# Changes to a minibinder against a bacterial CMP/dCMP-type deaminase domain-containing protein

Target sequence: MQEKLFNRLMDVIEYDVAPLTHKRVAIGCKVFGAAVLRKDDLSLVLAETNMEAFSPLWHGEVYAIKQFWELQGHPDPKDCIFIATHQPCCMCASAIAWSGFPELFYLFGYENTSKDFHIPHDQKMIRELFHCTSPAEDSSYYTSRPIMGLCDTPEAAARFERIKNLYAELSAVYQAGEKKMVLS

Starting binder sequence: QKLSNKEIAKELLKTFNKRGEAYLSGKSSKKYAKDFDEFFKAFKELFKSGDYKKAYEAFLKYIFN

Computed backbone of the complex, before any changes:
Amino acid sequence: MQEKLFNRLMDVIEYDVAPLTHKRVAIGCKVFGAAVLRKDDLSLVLAETNMEAFSPLWHGEVYAIKQFWELQGHPDPKDCIFIATHQPCCMCASAIAWSGFPELFYLFGYENTSKDFHIPHDQKMIRELFHCTSPAEDSSYYTSRPIMGLCDTPEAAARFERIKNLYAELSAVYQAGEKKMVLS
Amino acid sequence: QKLSNKEIAKELLKTFNKRGEAYLSGKSSKKYAKDFDEFFKAFKELFKSGDYKKAYEAFLKYIFN
Repeated sequence: MQEKLFNRLMDVIEYDVAPLTHKRVAIGCKVFGAAVLRKDDLSLVLAETNMEAFSPLWHGEVYAIKQFWELQGHPDPKDCIFIATHQPCCMCASAIAWSGFPELFYLFGYENTSKDFHIPHDQKMIRELFHCTSPAEDSSYYTSRPIMGLCDTPEAAARFERIKNLYAELSAVYQAGEKKMVLS
Repeated sequence: QKLSNKEIAKELLKTFNKRGEAYLSGKSSKKYAKDFDEFFKAFKELFKSGDYKKAYEAFLKYIFN
């Protein structure tokens, strides 16, 4: 049932991904997180978050993929659901497709993503390098869908707003310091 | 080009001095504040004593645990 999936994806973001982001924004990592679930029982394979303090490539999605392939006994990507807190940029969307994950769900789309960090730069890059405005939602590689499309209730909308406020607070922590890579 | 332990610890201290106050004052950060505060106090003590390698190790333990 789509409501069960909705609640599980929101729980993963709020209780598995966001705690990691709490730790890492204080060192200058951005707020963008990711997770991987097993499709059959929705159990968590891993949760990760932005690690750009260590490398410009360590967007939450790419870092999660790195950690996934380093896990001994990880499931086949075709049997997994990939979660991003924010709609992936062109680099991350490509990495997800290349790694063989057939399904991507994201919470904050480009239209809700904070302008403070990457929207203008990512949109410029994708237009100039790829001659399009966003990655495709449907392809032979994967589907990309907003989590909020799974459940259209007042309770779901209220939960979205609470999580959005959480990410606004985390973004303020990130912005309180210098916006440079600290550790490389 | 690798930064020294002292250089890394200096950059970490700078970001924690600015971002740590914002973090500790956040409503949603309350339940995590004790762990951060304990780590940051330990980090500052190691930094003051010149134990930059141990300060960096404490940082890594906090970030990855």

The site on this deaminase-family target included a helix running through Glu14, His22 and Ile27, a patch around Met51 and Phe54, and the C-terminal helix and tail from Leu166 to Leu183. The binder had 65 residues in three helices. All structures and binding outcomes here were predicted, and none was measured. Each trial altered the best design so far, called the parent, and changes always refer to binder residues.

## Trial 1: p.Lys18Gln

Against the target, the p.Lys18Gln variant was predicted to perform better than the parent. In helix 1, Lys18 had simply rested against target Gly177. Gln18 kept that contact and added a hydrogen bond to the backbone of target Glu178, probably because its amide could reach an exposed peptide group. The change was carried forward.

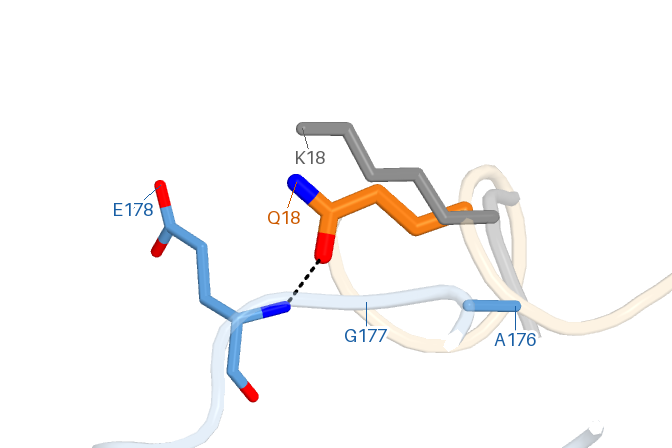
Close-up of p.Lys18Gln, with the old side chain gray, the new one orange, and target Ala176, Gly177 and Glu178 blue. Each close-up shows one of several predicted models, with close polar atoms joined by dashes; a bond that most other predictions lack is treated as absent in the text.

## Trial 2: p.Arg19Trp

The binder bearing p.Arg19Trp was expected to stick far less well than the parent. Arg19, in helix 1, had lain against target Ala26 and the end of the C-terminal helix, hydrogen bonding to the backbone of Val173, Tyr174, Gly177 and Glu178. With tryptophan, no reliable binding arrangement emerged. A rigid indole presumably could not replace arginine's reach and spread of hydrogen-bond donors.

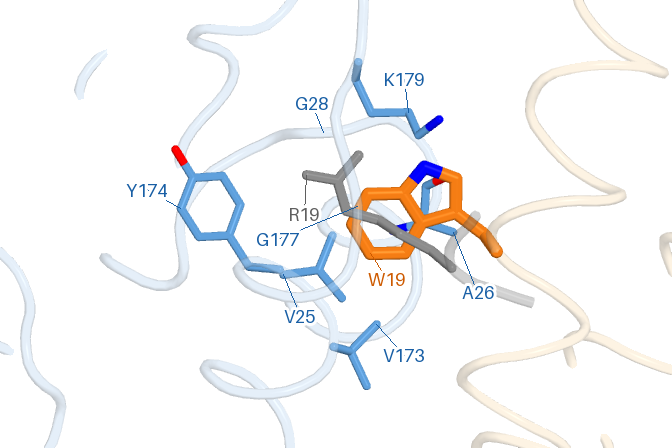
The p.Arg19Trp change beside target Ala26, Val173, Tyr174 and Gly177.

## Trial 3: p.Tyr23Glu

As for p.Tyr23Glu, the binder ended up with far weaker predicted binding. Tyr23, near the end of helix 1, had covered target His22 and Val173, whereas the glutamate variant could not be placed with confidence. Putting a carboxylate on this largely nonpolar surface probably sacrificed packing and made it costly to shed water.

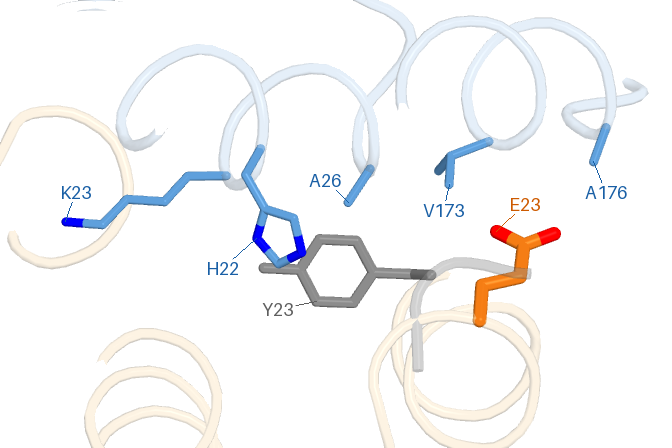
The p.Tyr23Glu change beside target His22, Ala26 and Val173.

## Trial 4: p.Gln18Asn

With p.Gln18Asn on the binder, computed binding was down relative to the parent. Asn18 only grazed target Ala176 and Gly177, and the hydrogen bond to the Glu178 backbone disappeared. Asparagine has the same amide as glutamine but one methylene less, so it apparently fell short.

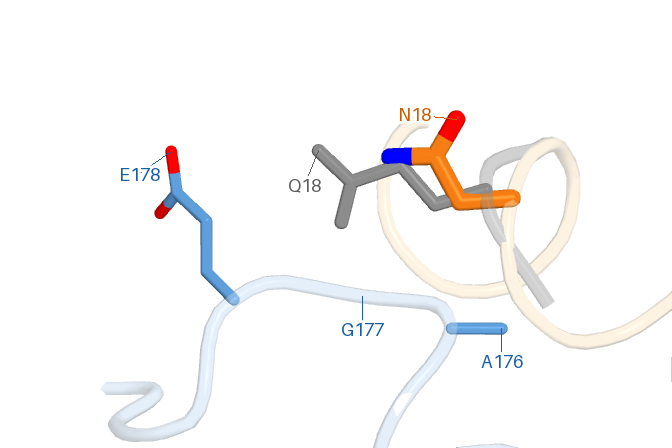
The p.Gln18Asn change beside target Ala176, Gly177 and Glu178.

## Trial 5: p.Leu12Tyr

Our model suggested that p.Leu12Tyr hindered recognition of the target. Both side chains at this helix 1 position touched target Leu183. Binder Phe36 gained a contact with target Ala26, but binder Thr15 lost its hydrogen bond to Ala26, and helix 3 lost interactions with target Lys23. The larger ring may have nudged the binder out of position.

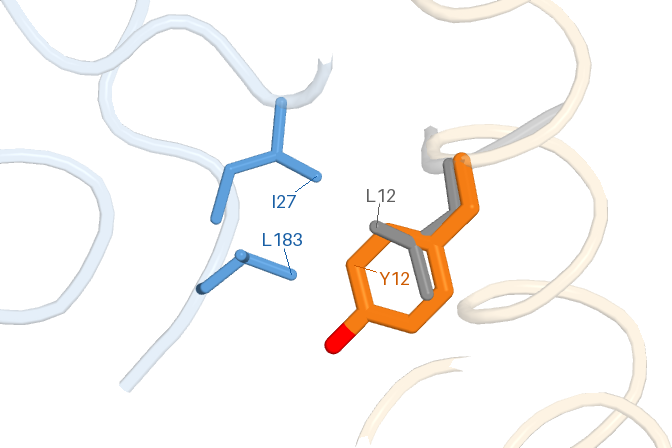
The p.Leu12Tyr change beside target Ile27 and Leu183.

## Trial 6: p.Gln1Ser

The takeaway for p.Gln1Ser was that predicted binding improved. Neither residue at the binder's N terminus made lasting contact with the target, so the interface offered no explanation. Ser1 was carried forward.

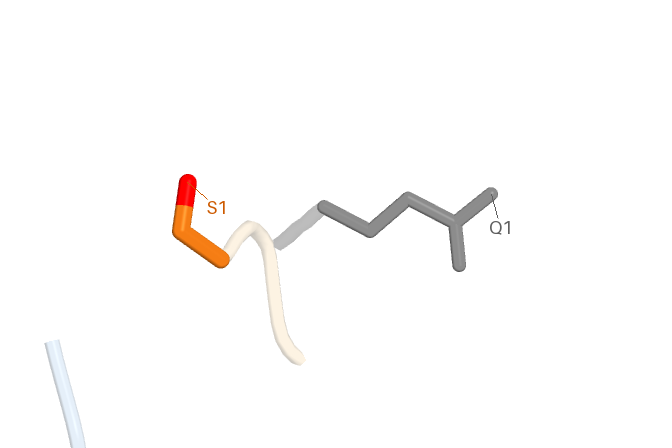
The p.Gln1Ser change, with no target residue near enough to be drawn.

## Trial 7: p.Arg19Gln/p.Lys27Arg

The p.Arg19Gln/p.Lys27Arg variant was predicted to perform far worse than the parent. Arg19 had supplied its network of bonds to the target backbone, while Lys27, in the loop after helix 1, had bonded through its own backbone to target Glu169. The variant had no dependable bound structure. Losing Arg19 was the likelier cause, given trial 2, although the changes were not separated.

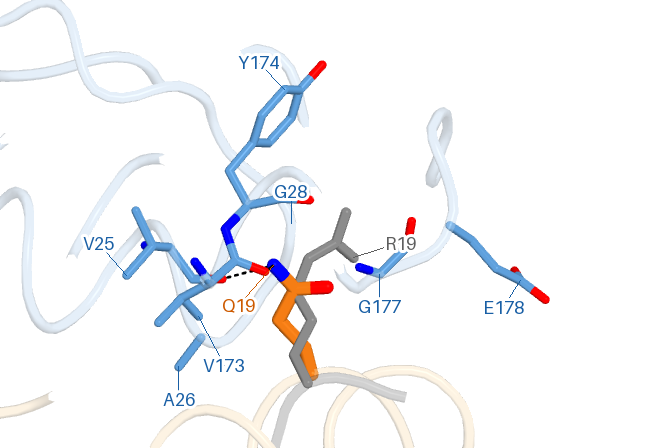
The p.Arg19Gln change beside target Ala26, Val173, Tyr174, Gly177 and Glu178.

## Trial 8: p.Lys27Arg/p.Phe64Met

The binder bearing p.Lys27Arg/p.Phe64Met was expected to hold the target less well than the parent. Arg27 preserved the backbone bond to target Glu169. At the end of helix 3, Phe64 had touched target Met51 and Phe54, but Met64 reached only Met51. Lost aromatic packing may have contributed, though this pair alone could not assign the cost.

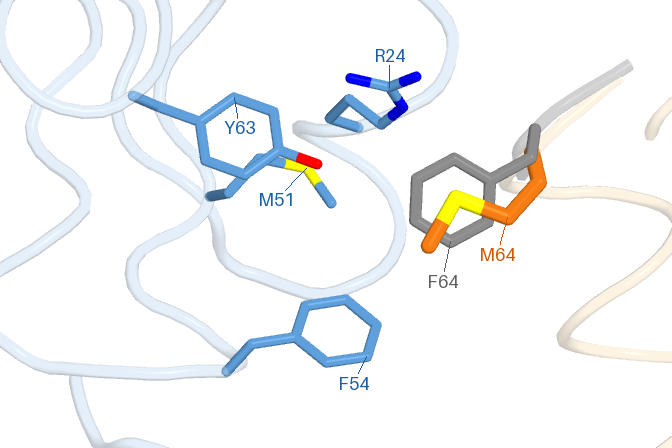
The p.Phe64Met change beside target Arg24, Met51, Phe54 and Tyr63.

## Trial 9: p.Phe64Met

As for p.Phe64Met alone, the binder ended up binding worse in the model. This time Met64 touched both target Met51 and Phe54, while binder Arg19 lost contact with target Gly28. In this parent, a flexible thioether may have covered the patch less well than a ring. The change could thus account for the previous decline without Arg27.

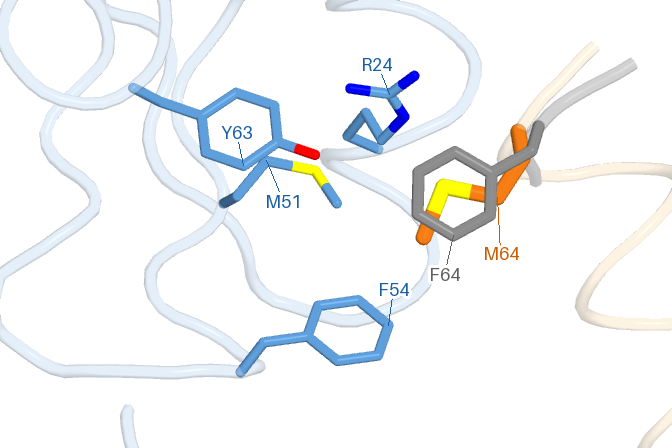
The p.Phe64Met change with target Arg24, Met51, Phe54 and Tyr63.

## Trial 10: p.Tyr23Ile

With p.Tyr23Ile on the binder, predicted binding was up relative to the parent. Tyr23 had touched target His22, Ala26 and Val173, and Ile23 kept only Ala26 and Val173. Binder Leu60 and Phe64 also drew away from target Phe54, and binder Arg19 from target Gly28. The lost contacts did not explain a gain, but a compact hydrocarbon plausibly suited these small nonpolar partners, consistent with the glutamate result. Ile23 was carried forward.

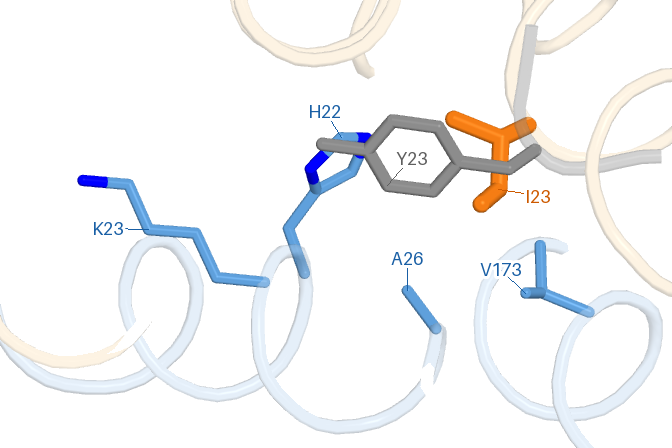
The p.Tyr23Ile change beside target His22, Ala26 and Val173.

## Trial 11: p.Gln18Leu

Our model suggested that p.Gln18Leu weakened recognition of the target. Leu18 still lay against target Gly177 but could not hydrogen bond to Glu178. Binder Arg19 also lost its bond to Gly177, and helix 3 loosened from target Lys23, despite new packing on target Met181 and Phe54. Together with asparagine, this implied that position 18 needed both reach and polarity.

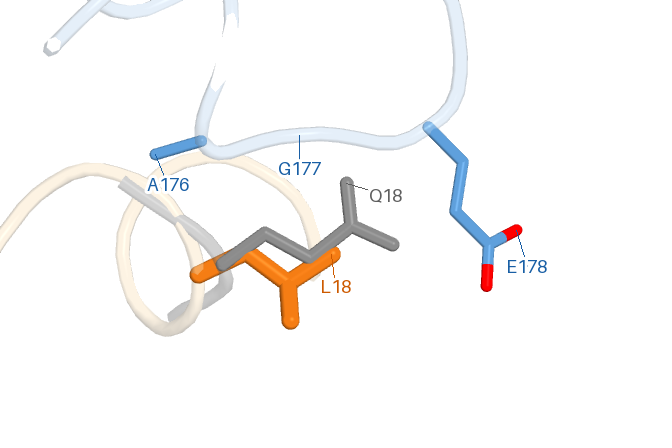
The p.Gln18Leu change beside target Ala176, Gly177 and Glu178.

## Trial 12: p.Lys27Asn/p.Phe64Met

For p.Lys27Asn/p.Phe64Met, the takeaway was better predicted binding. Asn27 retained the backbone bond to target Glu169, and Met64 kept the contact with target Met51 while giving up Arg24. New backbone bonds ran from binder Ile23 to target His22 and from binder Ser29 to Glu169, and binder Glu11 reached target Met181. Binder Ser28 lost its side-chain bond to Glu169, and binder Tyr62 its backbone bond to target Lys23.

Both changes were carried forward, and neither could be credited alone. Met64 had been unfavorable earlier, but Phe64 in this parent had already left target Phe54, so replacing it may have cost less.

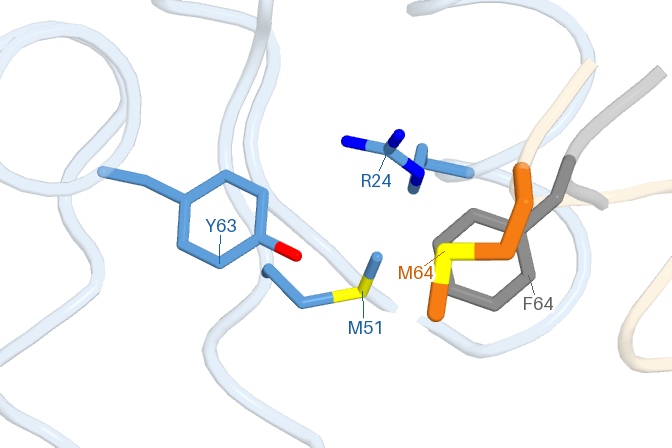
The p.Phe64Met change beside target Arg24, Met51 and Tyr63.

## Trial 13: p.Tyr32Phe

Against the target, the p.Tyr32Phe variant was predicted to perform on par with the parent. In helix 2, Phe32 kept the packing on target Ala18, Pro19, His22 and Leu166 but lacked tyrosine's hydrogen bond to the Glu14 backbone. The ring therefore seemed to matter more than the hydroxyl. Tyr32 stayed.

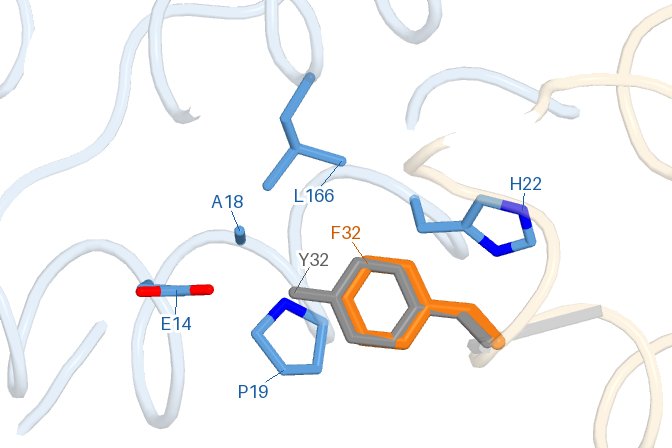
The p.Tyr32Phe change beside target Glu14, Ala18, Pro19, His22 and Leu166.

## Trial 14: p.Tyr62Phe

The binder bearing p.Tyr62Phe was expected to stick far less well than the parent. In helix 3, Phe62 lay against target Lys23 as Tyr62 had, and even added a backbone bond to it, while binder Leu60 regained target Phe54. These contacts left the large cost of removing the hydroxyl unexplained.

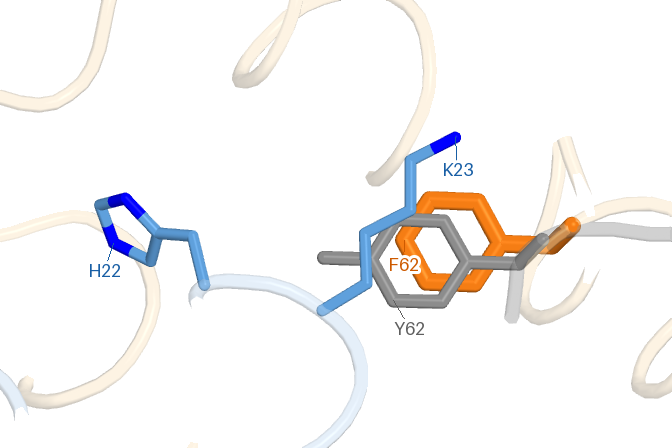
The p.Tyr62Phe change beside target His22 and Lys23.

## Trial 15: p.Lys31Phe

As for p.Lys31Phe, the binder ended up with much poorer computed binding. Lys31, in helix 2, had formed a salt bridge with target Glu14, whereas Phe31 found no stable partner. Hydrogen bonds from binder Ile23, Ser29 and Tyr32 to target His22, Glu169 and Glu14, respectively, also vanished. The charge pair probably steadied this whole edge of the interface.

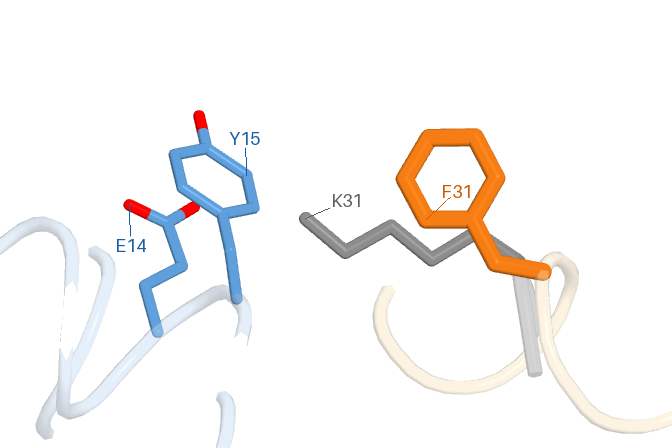
The p.Lys31Phe change beside target Glu14 and Tyr15.

## Trial 16: p.Asn27Glu

With p.Asn27Glu on the binder, predicted binding was flat relative to the parent. Glu27 made the same backbone bond to target Glu169 as Asn27. Because that bond did not use the side chain, even a like charge was apparently tolerated. Asn27 stayed.

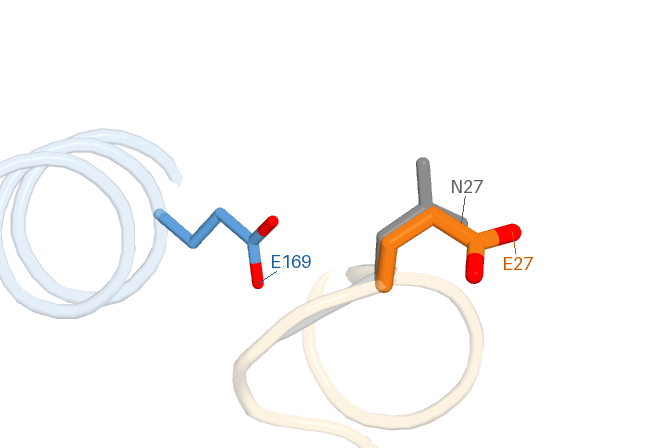
The p.Asn27Glu change beside target Glu169.

## Trial 17: p.Arg19Phe/p.Asn27Tyr

Our model suggested that p.Arg19Phe/p.Asn27Tyr severely hindered recognition of the target. Phe19 touched only target Ala176 and Gly177 and made none of arginine's hydrogen bonds. Tyr27 leaned on target His22 and lost the bond to Glu169, while binder Thr15 let go of target Ala26 and Ile27. The result fitted the earlier Arg19 replacements, although Tyr27 may have shared the cost.

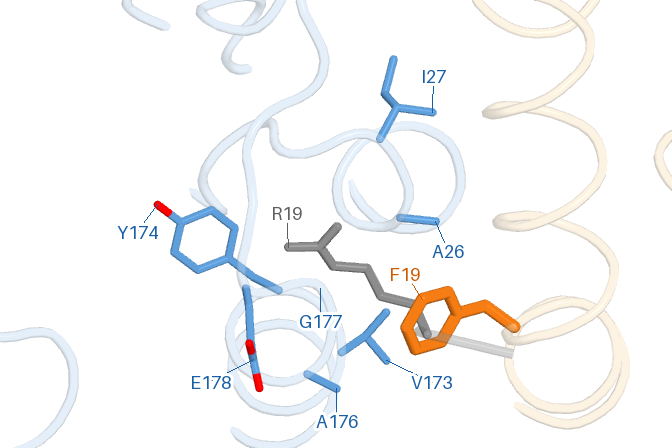
The p.Arg19Phe change beside target Ala26, Val173, Ala176, Gly177 and Glu178.

## The final design

The best design came from trial 12 and carried p.Gln1Ser/p.Lys18Gln/p.Tyr23Ile/p.Lys27Asn/p.Phe64Met. It was predicted to bind far better than the starting binder, with a confidently modelled interface.

Final binder sequence: SKLSNKEIAKELLKTFNQRGEAILSGNSSKKYAKDFDEFFKAFKELFKSGDYKKAYEAFLKYIMN

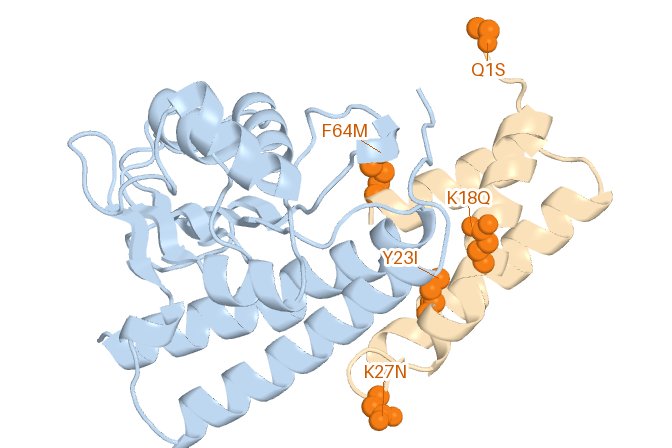
The final complex, with the target pale blue, the binder pale orange, and side chains that differ from the start as orange spheres.

## What this target wants from a binder

The predictions favored long polar side chains facing the exposed backbone at the end of the target's C-terminal helix, namely binder Arg19 and Gln18. Beside them, they favored a compact hydrophobe at binder position 23, over target Ala26 and Val173. In helix 2, they supported Lys31 opposite target Glu14 and a tyrosine or phenylalanine ring at position 32.

Binder position 27 worked through its backbone and accepted asparagine or glutamate equally well. Leu12 and Tyr62 were worth keeping and Ser1 was preferred, the last two for reasons the contacts did not reveal. Methionine at position 64 was favored only alongside Asn27 in the Ile23 background.

The predictions argued most strongly against replacing Arg19, putting an acid at position 23, trading Lys31 for a nonpolar ring, or removing the Tyr62 hydroxyl. They also disfavored a shorter or nonpolar side chain at position 18 and a bulky ring at position 12.